# Shaping a nanobody against HypA

A phenylalanine on a short helix is the landmark of this site on HypA, a nickel chaperone for hydrogenase maturation, here from an unclassified Candidatus Omnitrophota bacterium. The binder is a nanobody. Every structure and effect on binding below comes from a computer model, and none is measured.

Target sequence: MHETHLIKNILKYLEEEEKVSSRKIRKVYIALSEFGGISREHFLEHYRQESRGSRWNNLDIEFKKRIFGPELEITRIDFNPLN

Starting nanobody: EVQLQASGGGFVQPGGSLRLSCAASGYTLSSYAMGWFRQAPGKEREFVSAIGRGGSTRTYYADSVKGRFTISRDNSKNTVYLQMNSLRAEDTATYYCAPVGVGIATPSNPPYPYWGQGTQVTVSS

Predicted structure:
Amino acid sequence: MHETHLIKNILKYLEEEEKVSSRKIRKVYIALSEFGGISREHFLEHYRQESRGSRWNNLDIEFKKRIFGPELEITRIDFNPLN
Amino acid sequence: EVQLQASGGGFVQPGGSLRLSCAASGYTLSSYAMGWFRQAPGKEREFVSAIGRGGSTRTYYADSVKGRFTISRDNSKNTVYLQMNSLRAEDTATYYCAPVGVGIATPSNPPYPYWGQGTQVTVSS
């Protein structure tokens, strides 16, 4: 499925970002294109399936819609506070 | 290998009309939502118009072109068009077509749509 491949790529990206930064991700901000093929609800359904059994299952994700742009963009990542 | 070719630009007087074409080799345009963008010298590229996937009737226009420009597609010719009427000097720019609503972008990998060479539209008296 397109959504399954998309979600697996996102999870891989998030794991790599934590590895590079040595920090834990607290929240992710996602923009979804009005012209893309995935809704917020459809994204979350597949995200929960693909992230089951991992700490990513409980990740705080905030969405917004945009008229154009890529199908999905991670626009911002918030990390846990240091110390 | 995918190549997008915008064509149909030219020199025109204010109030005139032009029709731009966007054709592709290497993929079927009806599988994608398609957009027109423009860039004047010294300015950032801006959105002009978009049309939904081949089965959709949805169209979108920037406020600056509403009522003057019409986007359309002909799936049998694998082509998207932009009919530009009532042209003004501020419409002078290089015009590009690109798919919209595809791909993933991240803070580390910002979006880089393929723009091609574009087609020049010059509106002057």

Numbering runs sequentially along each chain, not by an antibody scheme. Each mutant carries swaps in the nanobody and is compared with the current lead, the best design so far.

## The F35 patch and the CDR3 loop

Binder I51 in CDR2 grazes target F35, and V100 in CDR3 rests against it. If we introduce I51K and V100Y, should we expect an improvement?

Result: No, expect a decline. The model cannot place this mutant reliably. Tyrosine may crowd F35, or lysine may disturb the nanobody's fold.

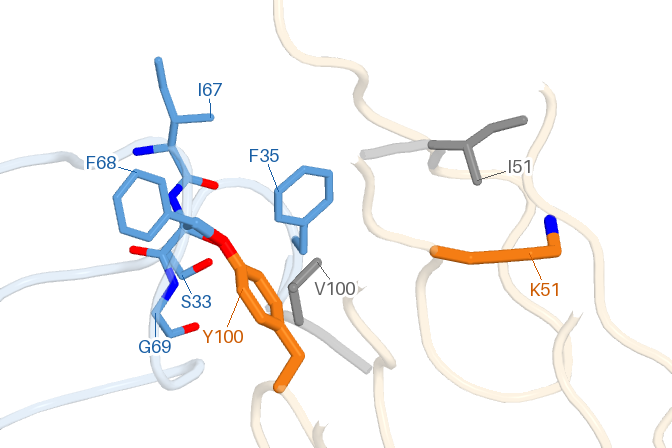
V100Y and I51K near target F35 and F68, with old side chains gray, new ones orange and target residues blue. Each close-up shows one of several predicted models, with close polar atoms joined by dashes; the text goes by what most predictions agree on, which may be fewer bonds.

Binder A105 touches target E73 and pairs backbones with target L72 and I74, while T106 lies against target Y13. Is predicted binding gained or reduced with A105V and T106S?

Result: Reduced, with no dependable pose. Serine lacks a methyl group that may help against Y13, but neither swap is tested alone.

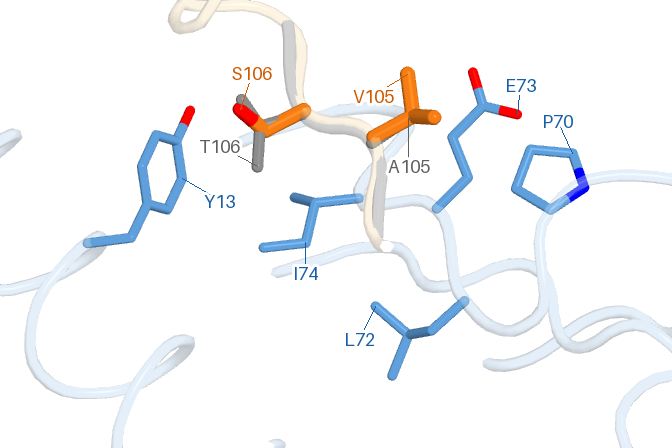
A105V and T106S near target Y13, L72, E73 and I74.

Binder A33 in CDR1 contacts target F35, and I104 contacts target L6. Do A33L and I104P make the modelled binder hold better?

Result: No, it is predicted to bind worse, and its placement is uncertain. Leucine may be too large beside F35, or proline may kink CDR3.

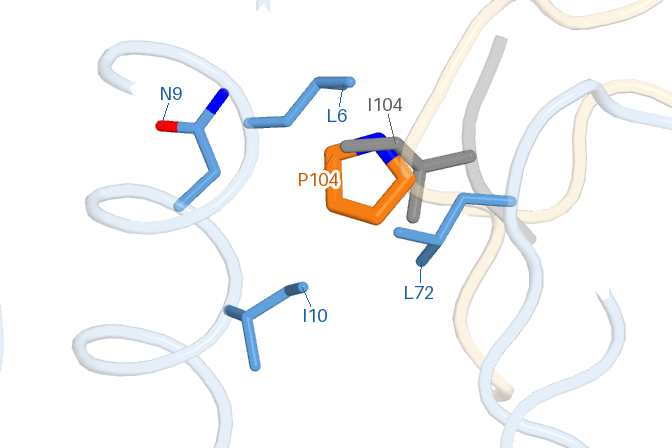
I104P near target L6, I10 and L72.

Binder V102 makes a backbone hydrogen bond with target E71. Is predicted binding lower or higher after V102T?

Result: Higher, so this becomes the current lead. The bond persists, and binder R58 now meets target F35. Threonine's hydroxyl may suit the acidic surroundings, though the local contacts do not explain the gain.

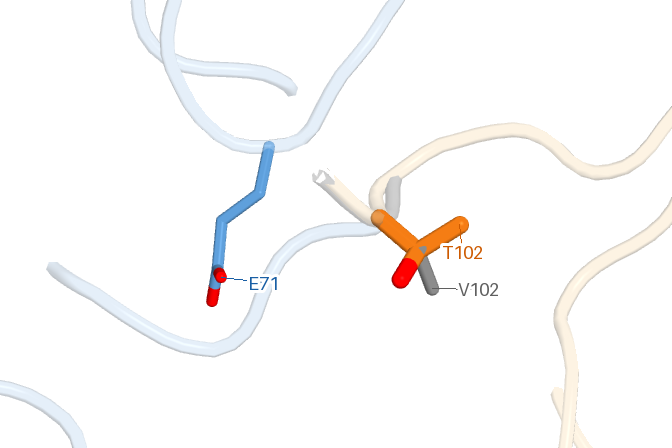
V102T beside target E71.

## The helix and the strand edge

Binder S108 hydrogen-bonds to Y13 on a target helix. Should we expect S108I to improve the binder?

Result: No, expect a steep decline, with no credible pose. Isoleucine cannot make that bond, and its greasy, branched side chain probably suits this polar spot poorly.

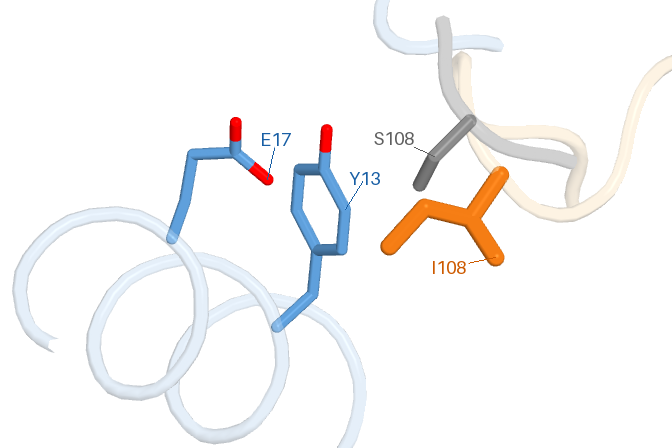
S108I near target Y13 and E17.

Binder A105 lies along the target strand, touching E73 and bonding to the backbone of L72 and I74. Is predicted binding gained or reduced with A105G?

Result: Greatly reduced, and the model no longer settles on a complex. Glycine keeps the backbone bonding groups, so lost packing and added flexibility are the likely causes.

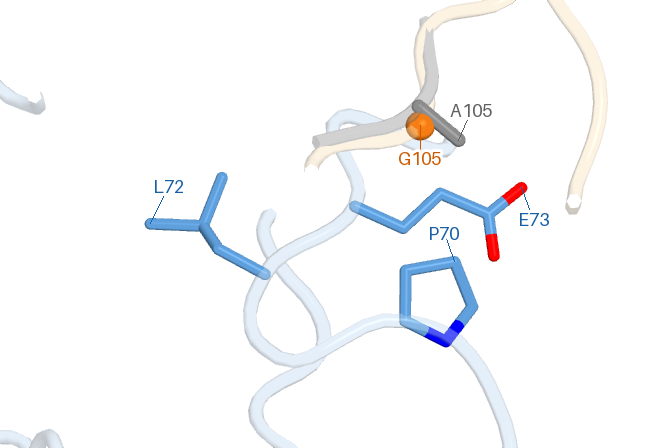
A105G near target P70, L72 and E73.

Binder I104 leans on target L6, and S108 bonds to target Y13. Do I104V and S108R help the modelled binder?

Result: Yes, predicted binding goes up, and both swaps enter the current lead. V104 still reaches L6, while R108 trades the Y13 bond for packing and a salt bridge with target E17. Charge pairing is a plausible reason, but the valine may contribute.

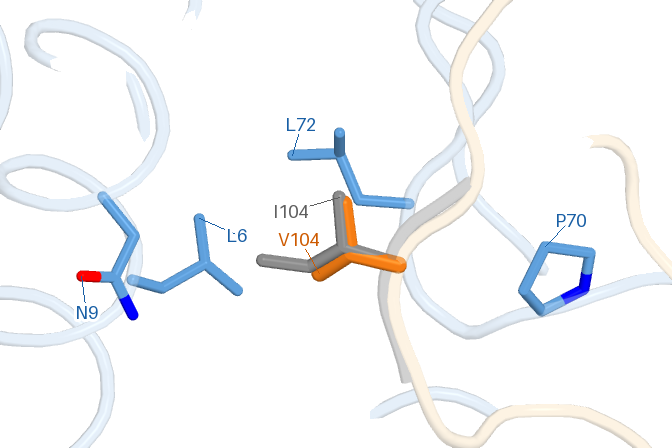
I104V near target L6, N9 and L72.

Binder G103 makes backbone hydrogen bonds with target E71 and L72, and P111 sits against target P70 and E73. Is predicted binding lower or higher after G103L and P111N?

Result: Much lower, with no trustworthy pose. There may be no room for a side chain at 103, and asparagine gives up proline's rigid, nonpolar ring.

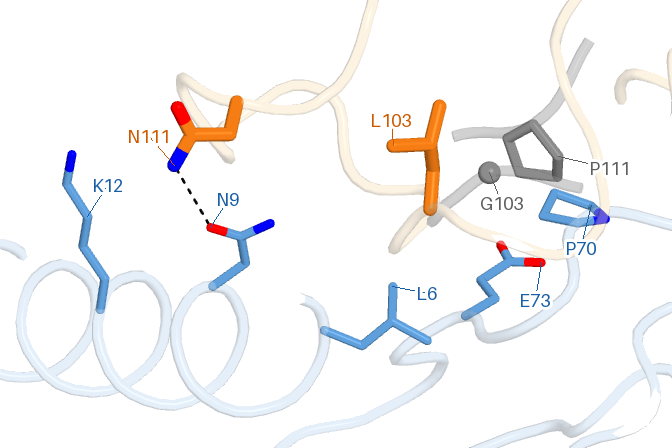
G103L and P111N near target L6, N9, P70 and E73.

Binder T102 bonds to the backbone of target E71, and R108 pairs with target E17. If we restore the originals with T102V and R108S, should we expect an improvement?

Result: No, expect a decline. The E71 bond survives and S108 returns to target Y13, but the salt bridge is gone. Since V104 remains, it evidently cannot sustain the lead's advantage alone.

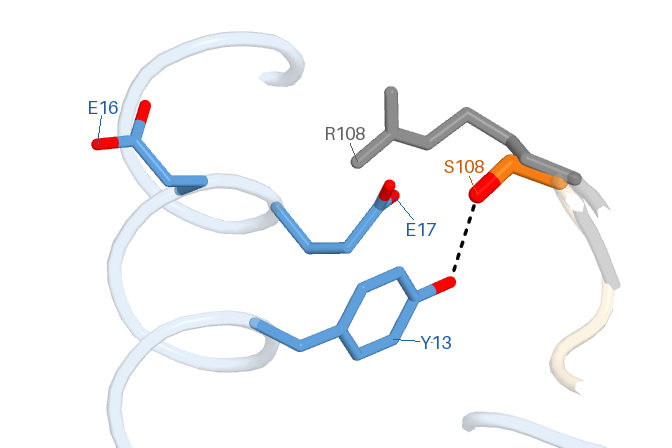
R108S near target Y13, E16 and E17.

Binder I51 only brushes target F35, while G103 bonds to the backbone of target E71 and L72. Is predicted binding gained or reduced with I51T and G103D?

Result: Sharply reduced, and the docking becomes unreliable. Aspartate adds bulk and negative charge near E71, although threonine could also weaken the nanobody's core.

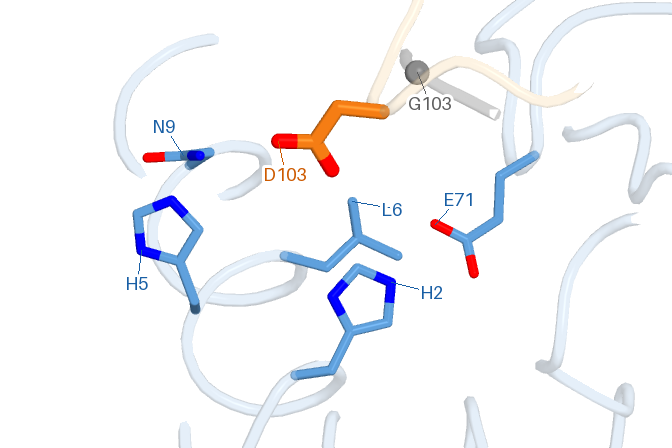
G103D near target H2, H5, L6 and E71.

## Around the target's I67 to E71 loop

Binder V100 touches target F35, and P113 has no lasting target contact. Do V100I and P113I make the modelled binder hold better?

Result: Yes, predicted binding rises, giving a new current lead. I100 reaches target F68 as well as F35. I113 still has no stable partner, and binder Y112 loses its packing and hydrogen bond with target G69. Fuller packing or a reshaped CDR3 base could be responsible.

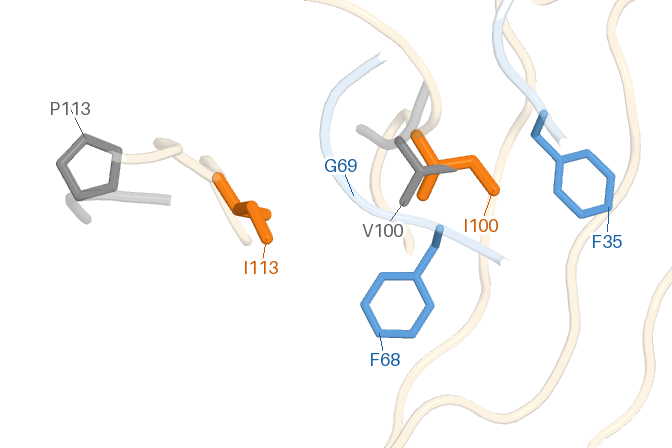
V100I and P113I with target F35, F68 and G69.

Binder G101 makes a backbone bond with target G69. A105 touches target P70 and E73 and pairs with the backbone of target L72 and I74. Is predicted binding lower or higher after G101K and A105V?

Result: Higher, and the current lead takes both swaps. K101 lies against P70 and bonds to the backbone of target E71, while V105 keeps alanine's contacts. Binder T102 and G103 lose their backbone pairing with the target, though T102 now packs against E71 and G103 keeps a hydrogen bond to it. Binder A50 also gains contact with target F68.

The loop seems to reseat itself. A105V also appeared in a losing mutant, so its companion swap or the surrounding sequence probably matters.

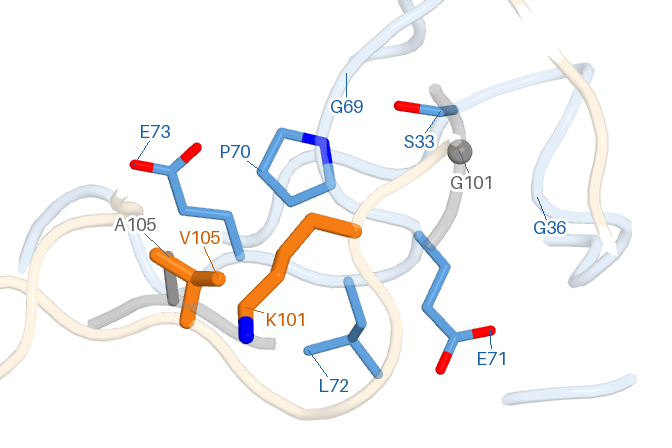
A105V and G101K along target G69 to E73.

Binder T102 rests on target E71, and the backbone of G103 bonds to the same residue. Should we expect T102H and G103I to improve the binder?

Result: No, expect a large decline, with no convincing pose. Every replacement of G103 fares badly, suggesting a tight fit, though each comes with another swap.

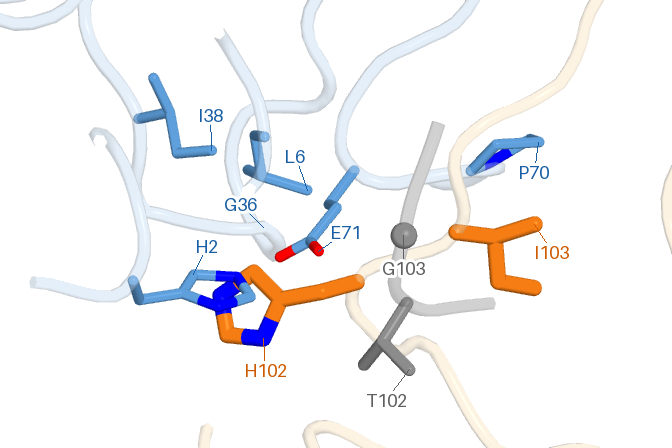
G103I and T102H, laid onto the earlier design's pose, near target L6, P70 and E71.

## The nonpolar patches and their rim

Binder A98 skims target F68, and V104 nestles among target L6, I10, L72 and I74. Is predicted binding gained or reduced with A98W and V104W?

Result: Heavily reduced, and the model finds no firm placement. Tryptophan probably overfills the pocket between helix and strand, the space at the base of CDR3, or both.

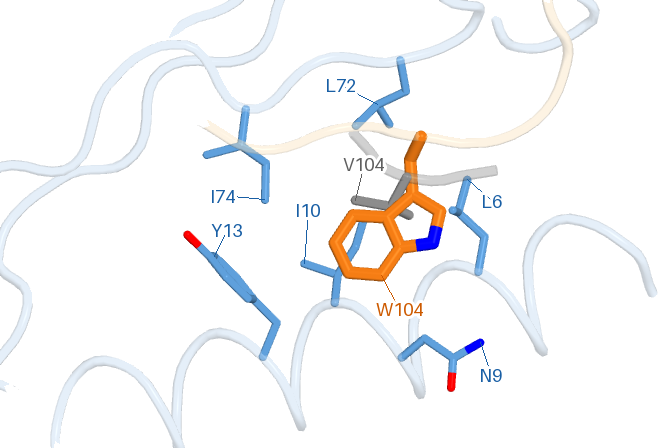
V104W among target L6, I10, L72 and I74.

Binder K101 touches target P70 and bonds to the backbone of target E71, while R108 forms a salt bridge with target E17. Do K101G and R108T help the modelled binder?

Result: No, it is predicted to bind far worse, and the pose is in doubt. Glycine cannot supply lysine's packing, and threonine cannot form the salt bridge. Earlier leads tolerate G101, so the threonine or the combination may be to blame.

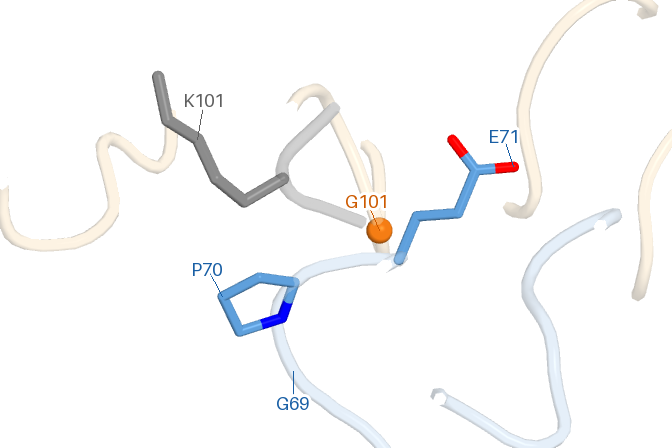
K101G near target G69, P70 and E71.

Binder I100 contacts target F35 and F68. Is predicted binding lower or higher after I100V?

Result: Neither; it is essentially the same, and the current lead keeps I100. Valine reaches both rings and also touches target E71, so isoleucine's extra carbon appears unnecessary in this setting.

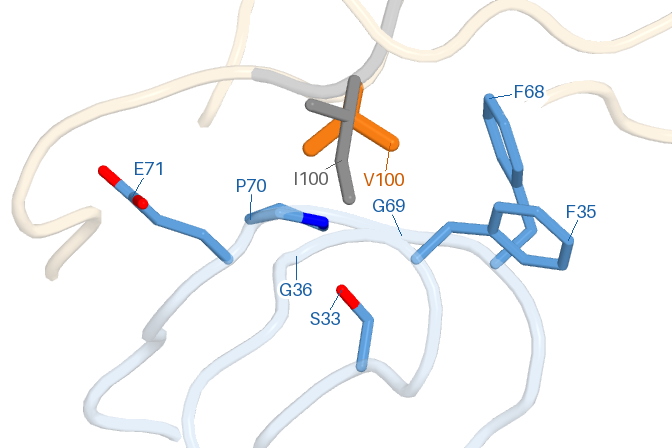
I100V near target F35, F68 and E71.

## What this target wants

The best design carries V100I, G101K, V102T, I104V, A105V, S108R and P113I. It is predicted to bind far better than the start, with a confidently modelled interface.

Final sequence: EVQLQASGGGFVQPGGSLRLSCAASGYTLSSYAMGWFRQAPGKEREFVSAIGRGGSTRTYYADSVKGRFTISRDNSKNTVYLQMNSLRAEDTATYYCAPIKTGVVTPRNPPYIYWGQGTQVTVSS

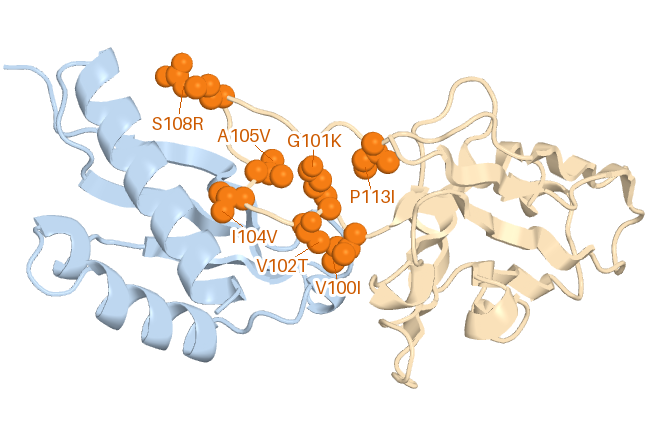
The final complex, with the target pale blue, the binder pale orange and side chains that differ from the start as orange spheres.

The predictions favor nonpolar cover for target F35, I67 and F68, supplied by binder A33, F37, F47, A50, Y60 and either valine or isoleucine at 100. Binder R58 adds a salt bridge to target E34.

Along CDR3, they favor threonine at 102, glycine at 103 and a compact aliphatic residue at 104 for the pocket by target L6. Lysine at 101 and valine at 105 do well together, flanking target P70 while preserving backbone pairing with the target strand. Binder T106, P107 and P111 cover target Y13, I74 and P70 respectively, and arginine at 108 complements target E17.

The clearest things to avoid are glycine at 105 and isoleucine at 108, each strongly disfavored alone. Paired swaps also argue against any side chain at 103, proline at 104, large aromatics at 98, 100 or 104, and polar replacements for I51, though they cannot assign individual blame.